User: How does this 92-residue minibinder sit on its target, a DUF1805 domain-containing protein from Anaeramoeba flamelloides?

Target: MSIKKYVYEKIDLKLPLLIIKAKNGLLGCGYLNIETFNKTGESCAIVSGVSTHESMFEALVKFVSKAAQEKGVEKGMTGLEALELMNL

Starting design: GLSFEERVRRLVRFFYSGADGGMMRIIAGAMAAILRRERAKGRDVTMEEVADRVAAMVRHLLDEPFSLDEVRAAVNIAVEENRDRIERLENQ

This is the structural model for those sequences.
């Protein structure tokens, strides 16, 4: 038994670059710039201080793109909540 | 197949398994974050109400199908066992 539902991406840099992709958006780590996603019109939420995909689920959202806001994603949500909204 | 009680016990064991606190870390963090957010808005939410919301999300995370009732039962057990941890997380 394990967790599934999302597409998990990791690039091993000096700190791991972590992304969890939902159906209609993504949860990213602090390497990502939210303004890039505002330019592309993509739904993105950013958490920081994370070293594993598992930790991203309980981490608090720090930045939210405009498209993600329209789906109800808010700063201060858990990554779990943000991903659920972006997977609708 | 397994009974309801056996499937609930499997879920509870899974919540505590794994590195870095596993699924229990996700559950406790989500509980605390939602409680804090709702109460900061002046909403009178209970642990049980928030646990029901968290259980629905947890059910979607599992790679094996469980009924909502099975996941609710397991999450309620985990939340009860970790009440002090959740309260500490909420108050920081």
């Amino acid at each position: 038994m394990s967790i599934k539902k999302y597409v998990y991406e990791k690039i091993d840099l000096k700190l791991p670059l972590l992304i969890i992709k939902a159906k209609n958006g993504l949860l990213g780590c602090g390497y990502l710039n939210i303004e890039t996603f505002n330019k592309t019109g993509e739904s993105c939420a950013i958490v920081s201080g994370v070293s594993t995909h598992e930790s991203m689920f309980e981490a608090l959202v720090k930045f939210v793109s405009k498209a993600a806001q329209e789906k109800g994603v808010e700063k201060g949500m858990t990554g779990l909540e943000a991903l659920e909204l972006m997977n609708l | 197949g397994l009974s309801f009680e056996e499937r609930v016990r499997r879920l509870v064991r899974f919540f505590y398994s794994g590195a870095d606190g596993g699924m229990m870390r996700i559950i406790a963090g989500a509980m605390a974050a939602i409680l804090r957010r709702e109460r900061a808005k002046g909403r009178d939410v209970t642990m049980e109400e928030v646990a029901d919301r968290v259980a629905a999300m947890v059910r979607h995370l599992l790679d094996e199908p469980f009924s909502l009732d099975e996941v609710r039962a397991a999450v309620n057990i985990a939340v009860e066992e970790n009440r002090d941890r959740i309260e500490r997380l909420e108050n920081q």

Expert: Every structure and binding outcome here is computed, not measured. Binder helix 1 and F66 gather around target M1, while binder D63 hydrogen-bonds to target S2. On helix 2, R25 and R37 form salt bridges with target E58 and E81. On helix 3, L61 nestles among target I3, Y6, F57 and L80. Each mutant is compared with the template, meaning the best design so far.

User: What does E64->I do to the binder?

Expert: It comes out far behind in the prediction. The loop glutamate only grazes target M1, yet with isoleucine the binder has no reliable placement. That faint contact doesn't explain the loss.

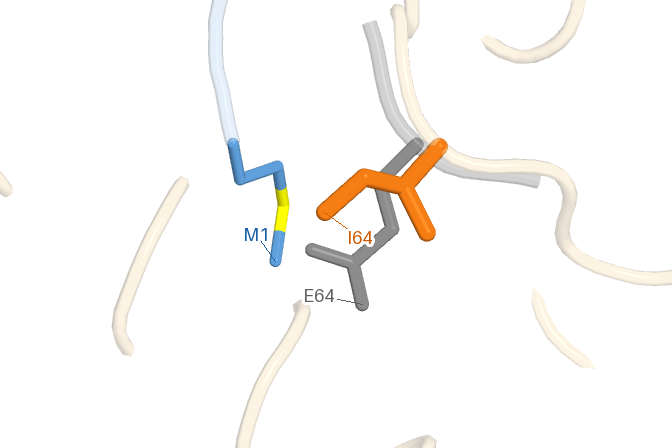
E64->I near target M1, with the old side chain gray, the new one orange and target residues blue. Each close-up shows one of several predicted models, with close polar atoms joined by dashes; the text goes by what most predictions agree on, which may be fewer bonds.

User: And L61->Q?

Expert: This mutant falls behind. Glutamine keeps the backbone hydrogen bond to target K4 and adds bonds to Y6 and E84, but gives up packing on I3 and F57. The polar bonds probably cannot repay the lost hydrophobic contact.

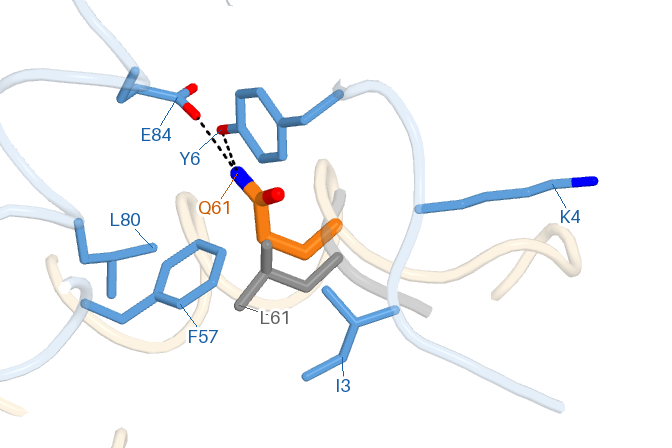
L61->Q among target I3, K4, Y6, F57, L80 and E84.

User: What about R10->L, R25->Q, R53->K and D63->S together?

Expert: The prediction puts them far behind, with no dependable pose. In the template, R10 rests on target M1, R25 pairs with target E58, and D63 bonds to target S2. Disturbing any of these could matter.

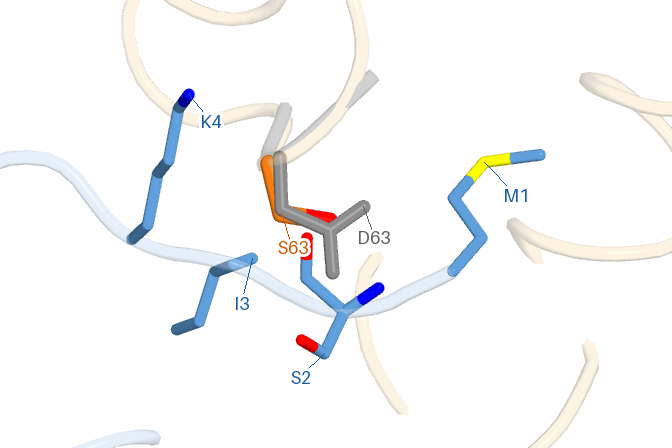
D63->S overlaid on the template's pose, with target M1, S2, I3 and K4.

User: How does G29->L fare?

Expert: It lands far behind. The helix 2 glycine skims target E58 and T78, and leucine leaves the docking uncertain, perhaps because the gap is too narrow for it.

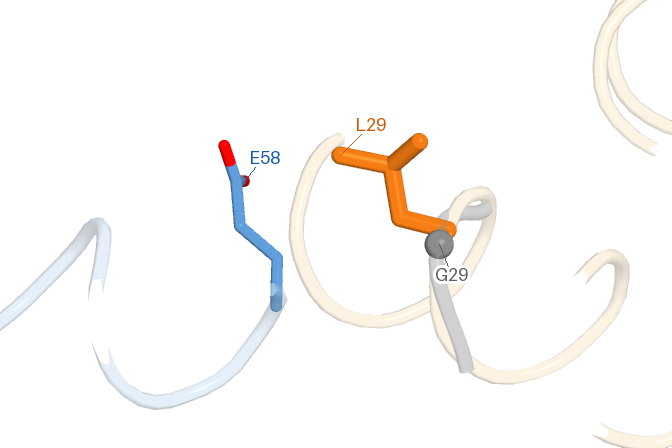
G29->L beside target E58.

User: And R10->D, R36->P, L61->I and L62->Q?

Expert: This mutant comes out far behind and lacks a convincing pose. Proline may disrupt helix 2, and the branching of isoleucine may fit poorly against target I3 and F57, but neither effect is isolated.

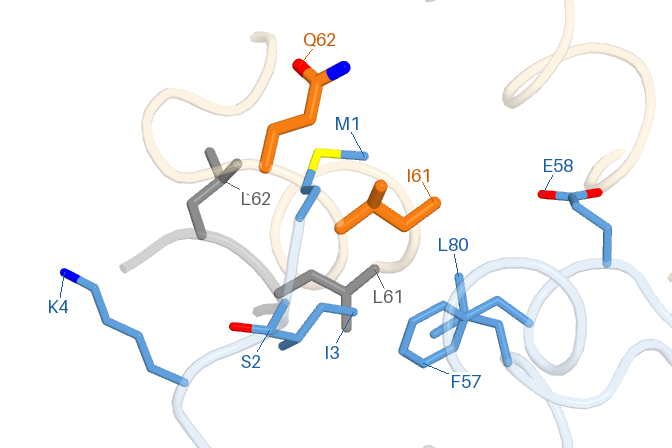
L61->I and L62->Q with target M1, S2, I3, K4, F57, E58 and L80.

User: What comes of G29->A, R37->I, R53->E and L62->A?

Expert: The set trails far behind in the prediction, with its placement unresolved. It removes the arginine that pairs with target E81 and puts an acid near that glutamate, so repulsion is one possible cause.

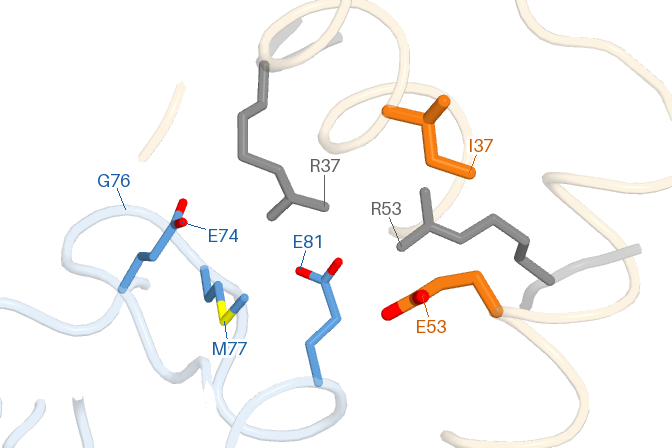
R37->I and R53->E overlaid on the template's pose, with target E74, G76, M77 and E81.

User: How about F14->Y, R37->M, L61->E and L62->Y?

Expert: They come out far behind, and no trustworthy complex emerges. Losing the salt bridge to target E81 and bringing a charge to the hydrophobic patch around target F57 are both plausible costs.

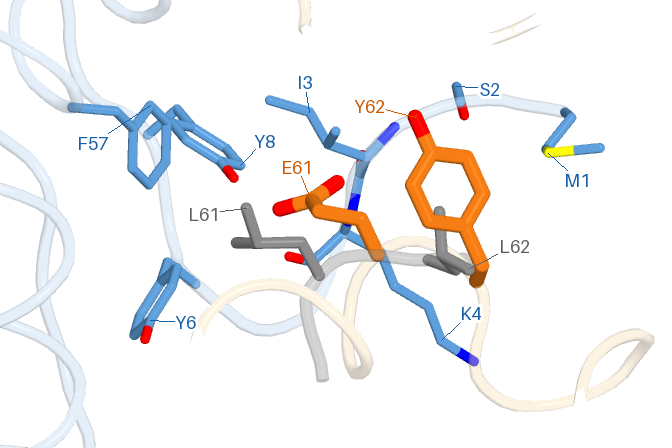
L61->E and L62->Y overlaid on the template's pose, with target residues including I3, Y6 and F57.

User: What does G29->A do alone?

Expert: It comes out far ahead in the prediction and becomes the template. Alanine rests against target E58, which glycine hardly reaches, while binder I26 gains contact with target L80 and binder R37 with target M77. A methyl group probably fills a gap too small for leucine and may steady the helix. Its earlier appearance among three other substitutions shows how a group can mask a useful change.

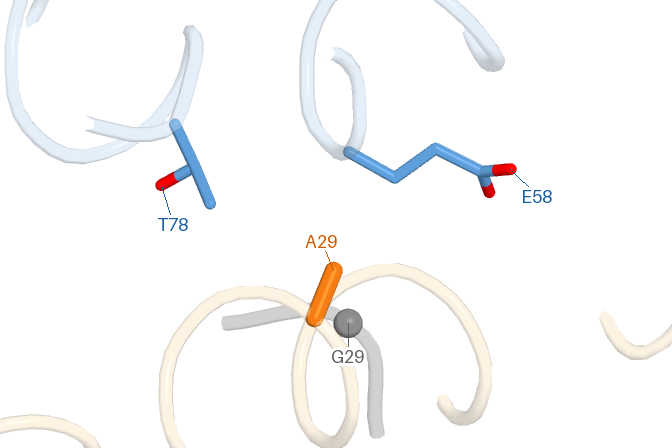
G29->A beside target E58 and T78.

User: And K41->M?

Expert: That mutant ends up behind the new template. Neither side chain at this helix 2 position holds a steady contact with the target, so the contacts offer no explanation.

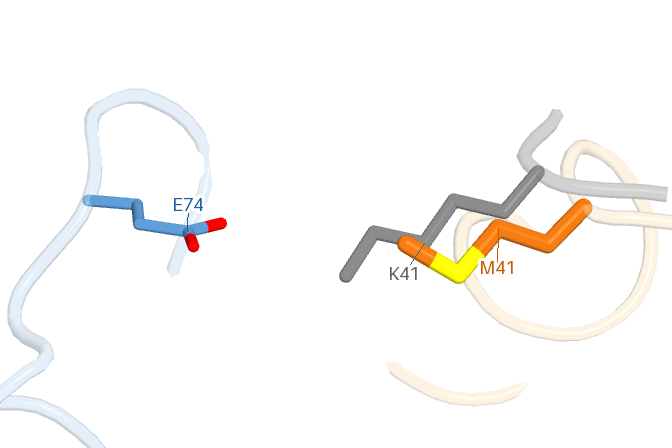
K41->M near target E74.

User: What happens with L61->F?

Expert: The prediction places it far behind. Phenylalanine retains leucine's contacts with target I3, K4, Y6 and L80, and adds F57. Nothing there explains the drop, though the rigid ring may suit the space less well.

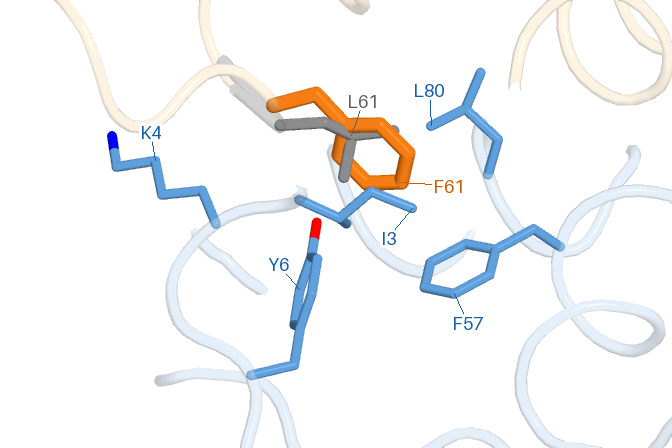
L61->F among target I3, K4, Y6, F57 and L80.

User: How do G22->N, R25->Q, A33->L and K41->L turn out?

Expert: They finish far behind, without a reliable pose. The mutant gives up the arginine that pairs with target E58, and leucine may be too bulky where binder A33, on helix 2, lies close to target L60, G76, T78 and E81. With four substitutions at once, the cause stays open.

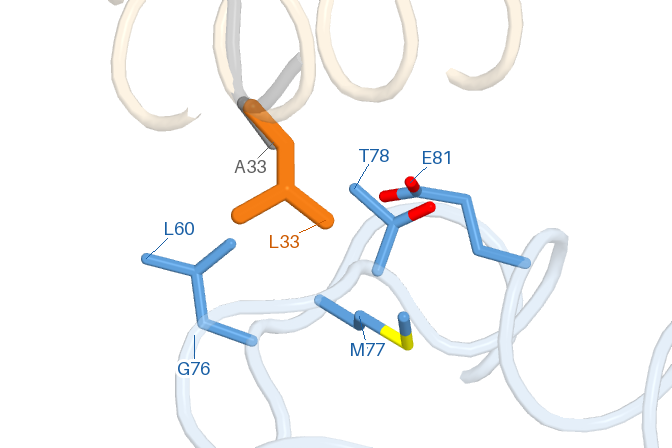
A33->L overlaid on the template's pose, with target L60, G76, M77, T78 and E81.

User: And M57->H?

Expert: It comes out behind. Both residues lie against target L80, E81 and E84 from helix 3. Flexible, nonpolar methionine may mold to that surface better than a polar ring.

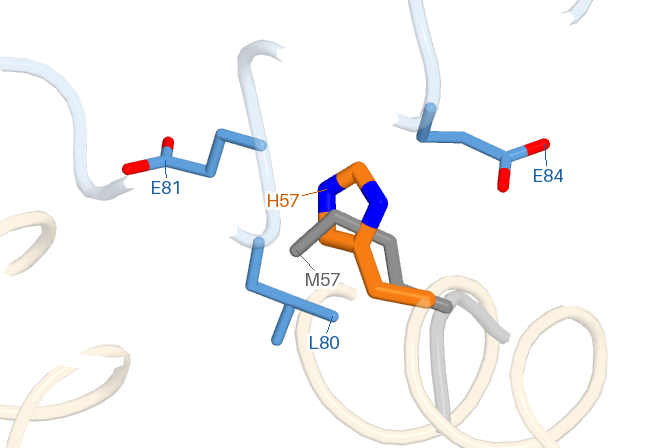
M57->H against target L80, E81 and E84.

User: What about R85->E?

Expert: This substitution moves ahead in the prediction and joins the template. Neither residue makes a lasting target contact from helix 4. An effect on the binder's own charge balance is possible, but the interface shows no cause.

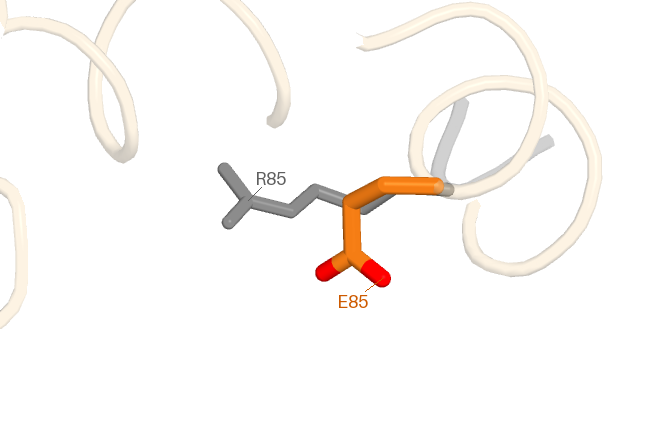
R85->E, with no target residue close enough to draw.

User: How do M23->F, L62->N, E64->A and F66->Y fare?

Expert: Together they fall far behind. Binder F23 keeps the contact with target I3 and reaches target M1, but binder positions 10, 11 and 66 all let go of M1, and binder F14 loses target S2. Although binder V58 gains target L80, the disturbed cradle around the target's N-terminus probably matters more. No single substitution can be blamed.

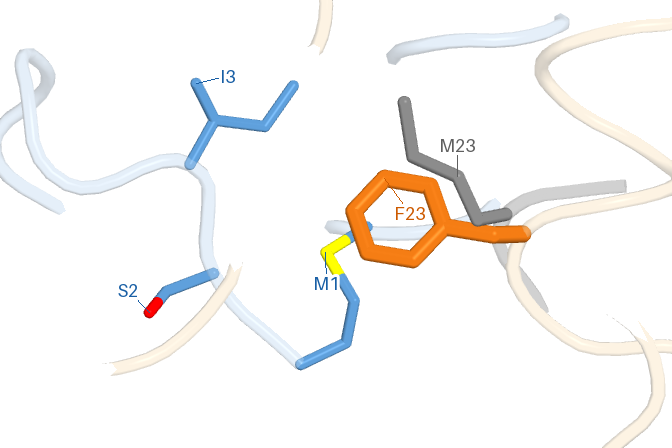
M23->F beside target M1, S2 and I3.

User: And E49->S?

Expert: It comes out about level, so the template stays. This helix 3 position has no steady hold on the target with either residue.

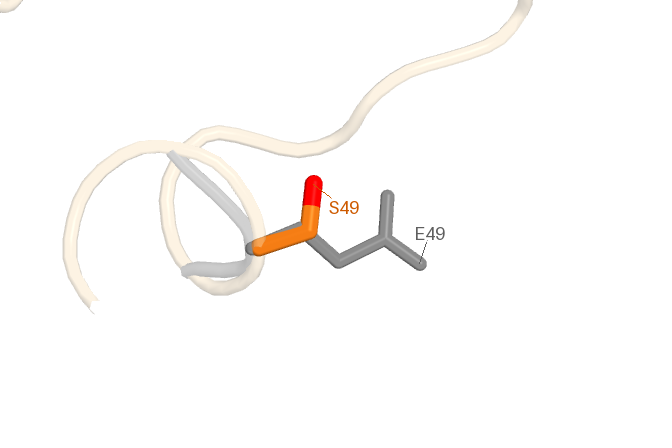
E49->S, with no target residue near enough to be shown.

User: What do A33->S, K41->R, H60->N and N76->Q do?

Expert: They come out ahead in the prediction, and all are carried forward. Where alanine only brushes the target, S33 hydrogen-bonds to target E81 and the backbone of G76. Binder R41 forms a salt bridge with target E74, which lysine scarcely reaches. Binder N60 keeps histidine's hydrogen bond to target E84 while its packing shifts to target K5, and binder L62 settles against target M1. Binder position 76 remains out of steady contact. The new polar bonds plausibly help, but the credit belongs to the group.

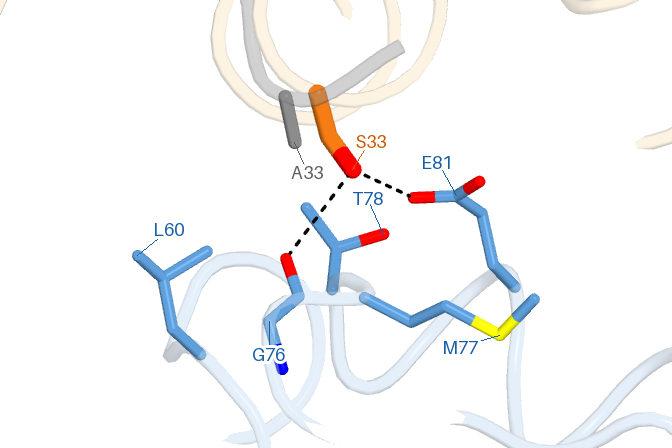
A33->S with target L60, G76, M77, T78 and E81.

User: What about N60->Q?

Expert: It drops far behind. Glutamine makes hydrogen bonds to target K5 but loses the one to target E84. Histidine and asparagine both make that bond, which suggests that E84 is the more valuable partner.

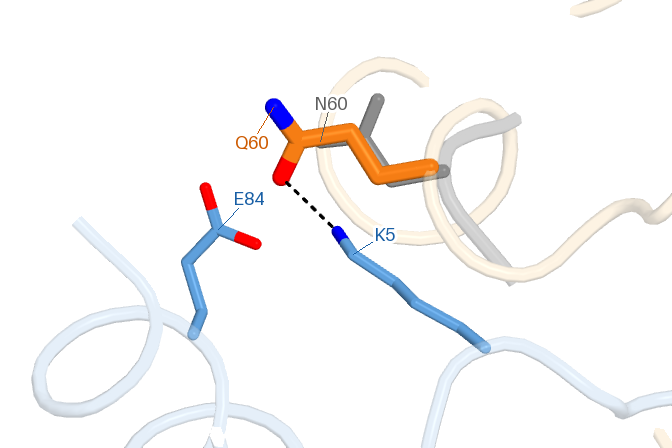
N60->Q with target K5 and E84.

User: And I26->W?

Expert: The mutant comes out behind. From helix 2, tryptophan keeps target F57, reaches I3 and E54, and bonds to the E54 backbone. However, it loses target L80, and binder L61 loses target F57. The large ring may gain its contacts at the expense of the central packing.

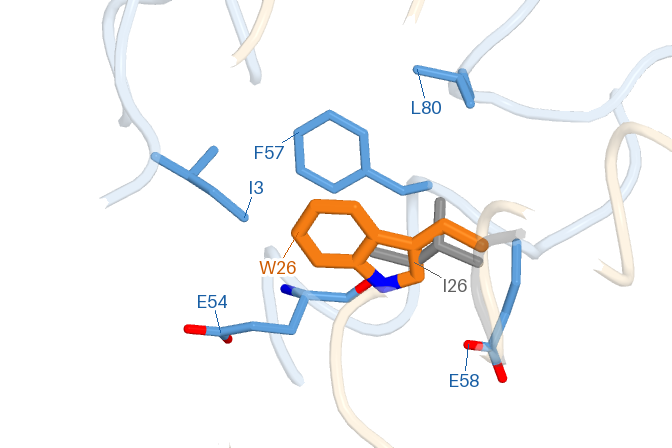
I26->W among target I3, E54, F57, E58 and L80.

User: Which design is best overall, and what does this target want?

Expert: The best carries G29->A, A33->S, K41->R, H60->N, N76->Q and R85->E. It comes out far ahead of the start, with a confidently predicted interface.

Final design: GLSFEERVRRLVRFFYSGADGGMMRIIAAAMASILRRERARGRDVTMEEVADRVAAMVRNLLDEPFSLDEVRAAVQIAVEENRDEIERLENQ

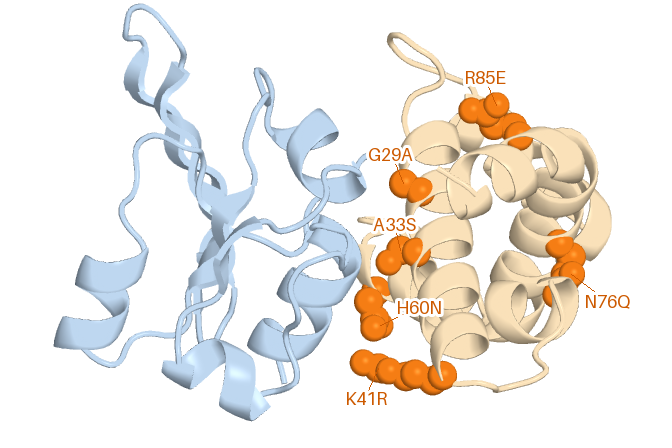
The final complex, with the target pale blue, the binder pale orange and side chains that differ from the start as orange spheres.

The predictions favor medium-sized nonpolar side chains at the center: binder I26, M57 and L61 over the patch formed by target I3, Y6, F57 and L80. They also favor an intact cradle of binder R10, L11, F14 and F66 around target M1, with binder D63 bonding to target S2, and alanine at binder position 29.

Around that center, the preferred design gives the target's acids partners. Binder R25, R37 and R41 pair with target E58, E81 and E74, while the short polar S33 and N60 bond to target E81 and E84, although those choices are not tested singly. The predictions disfavor leucine at binder position 29, glutamine at 60 or 61, isoleucine at 64, and the rings tried at 26, 57 and 61, even where they add contacts.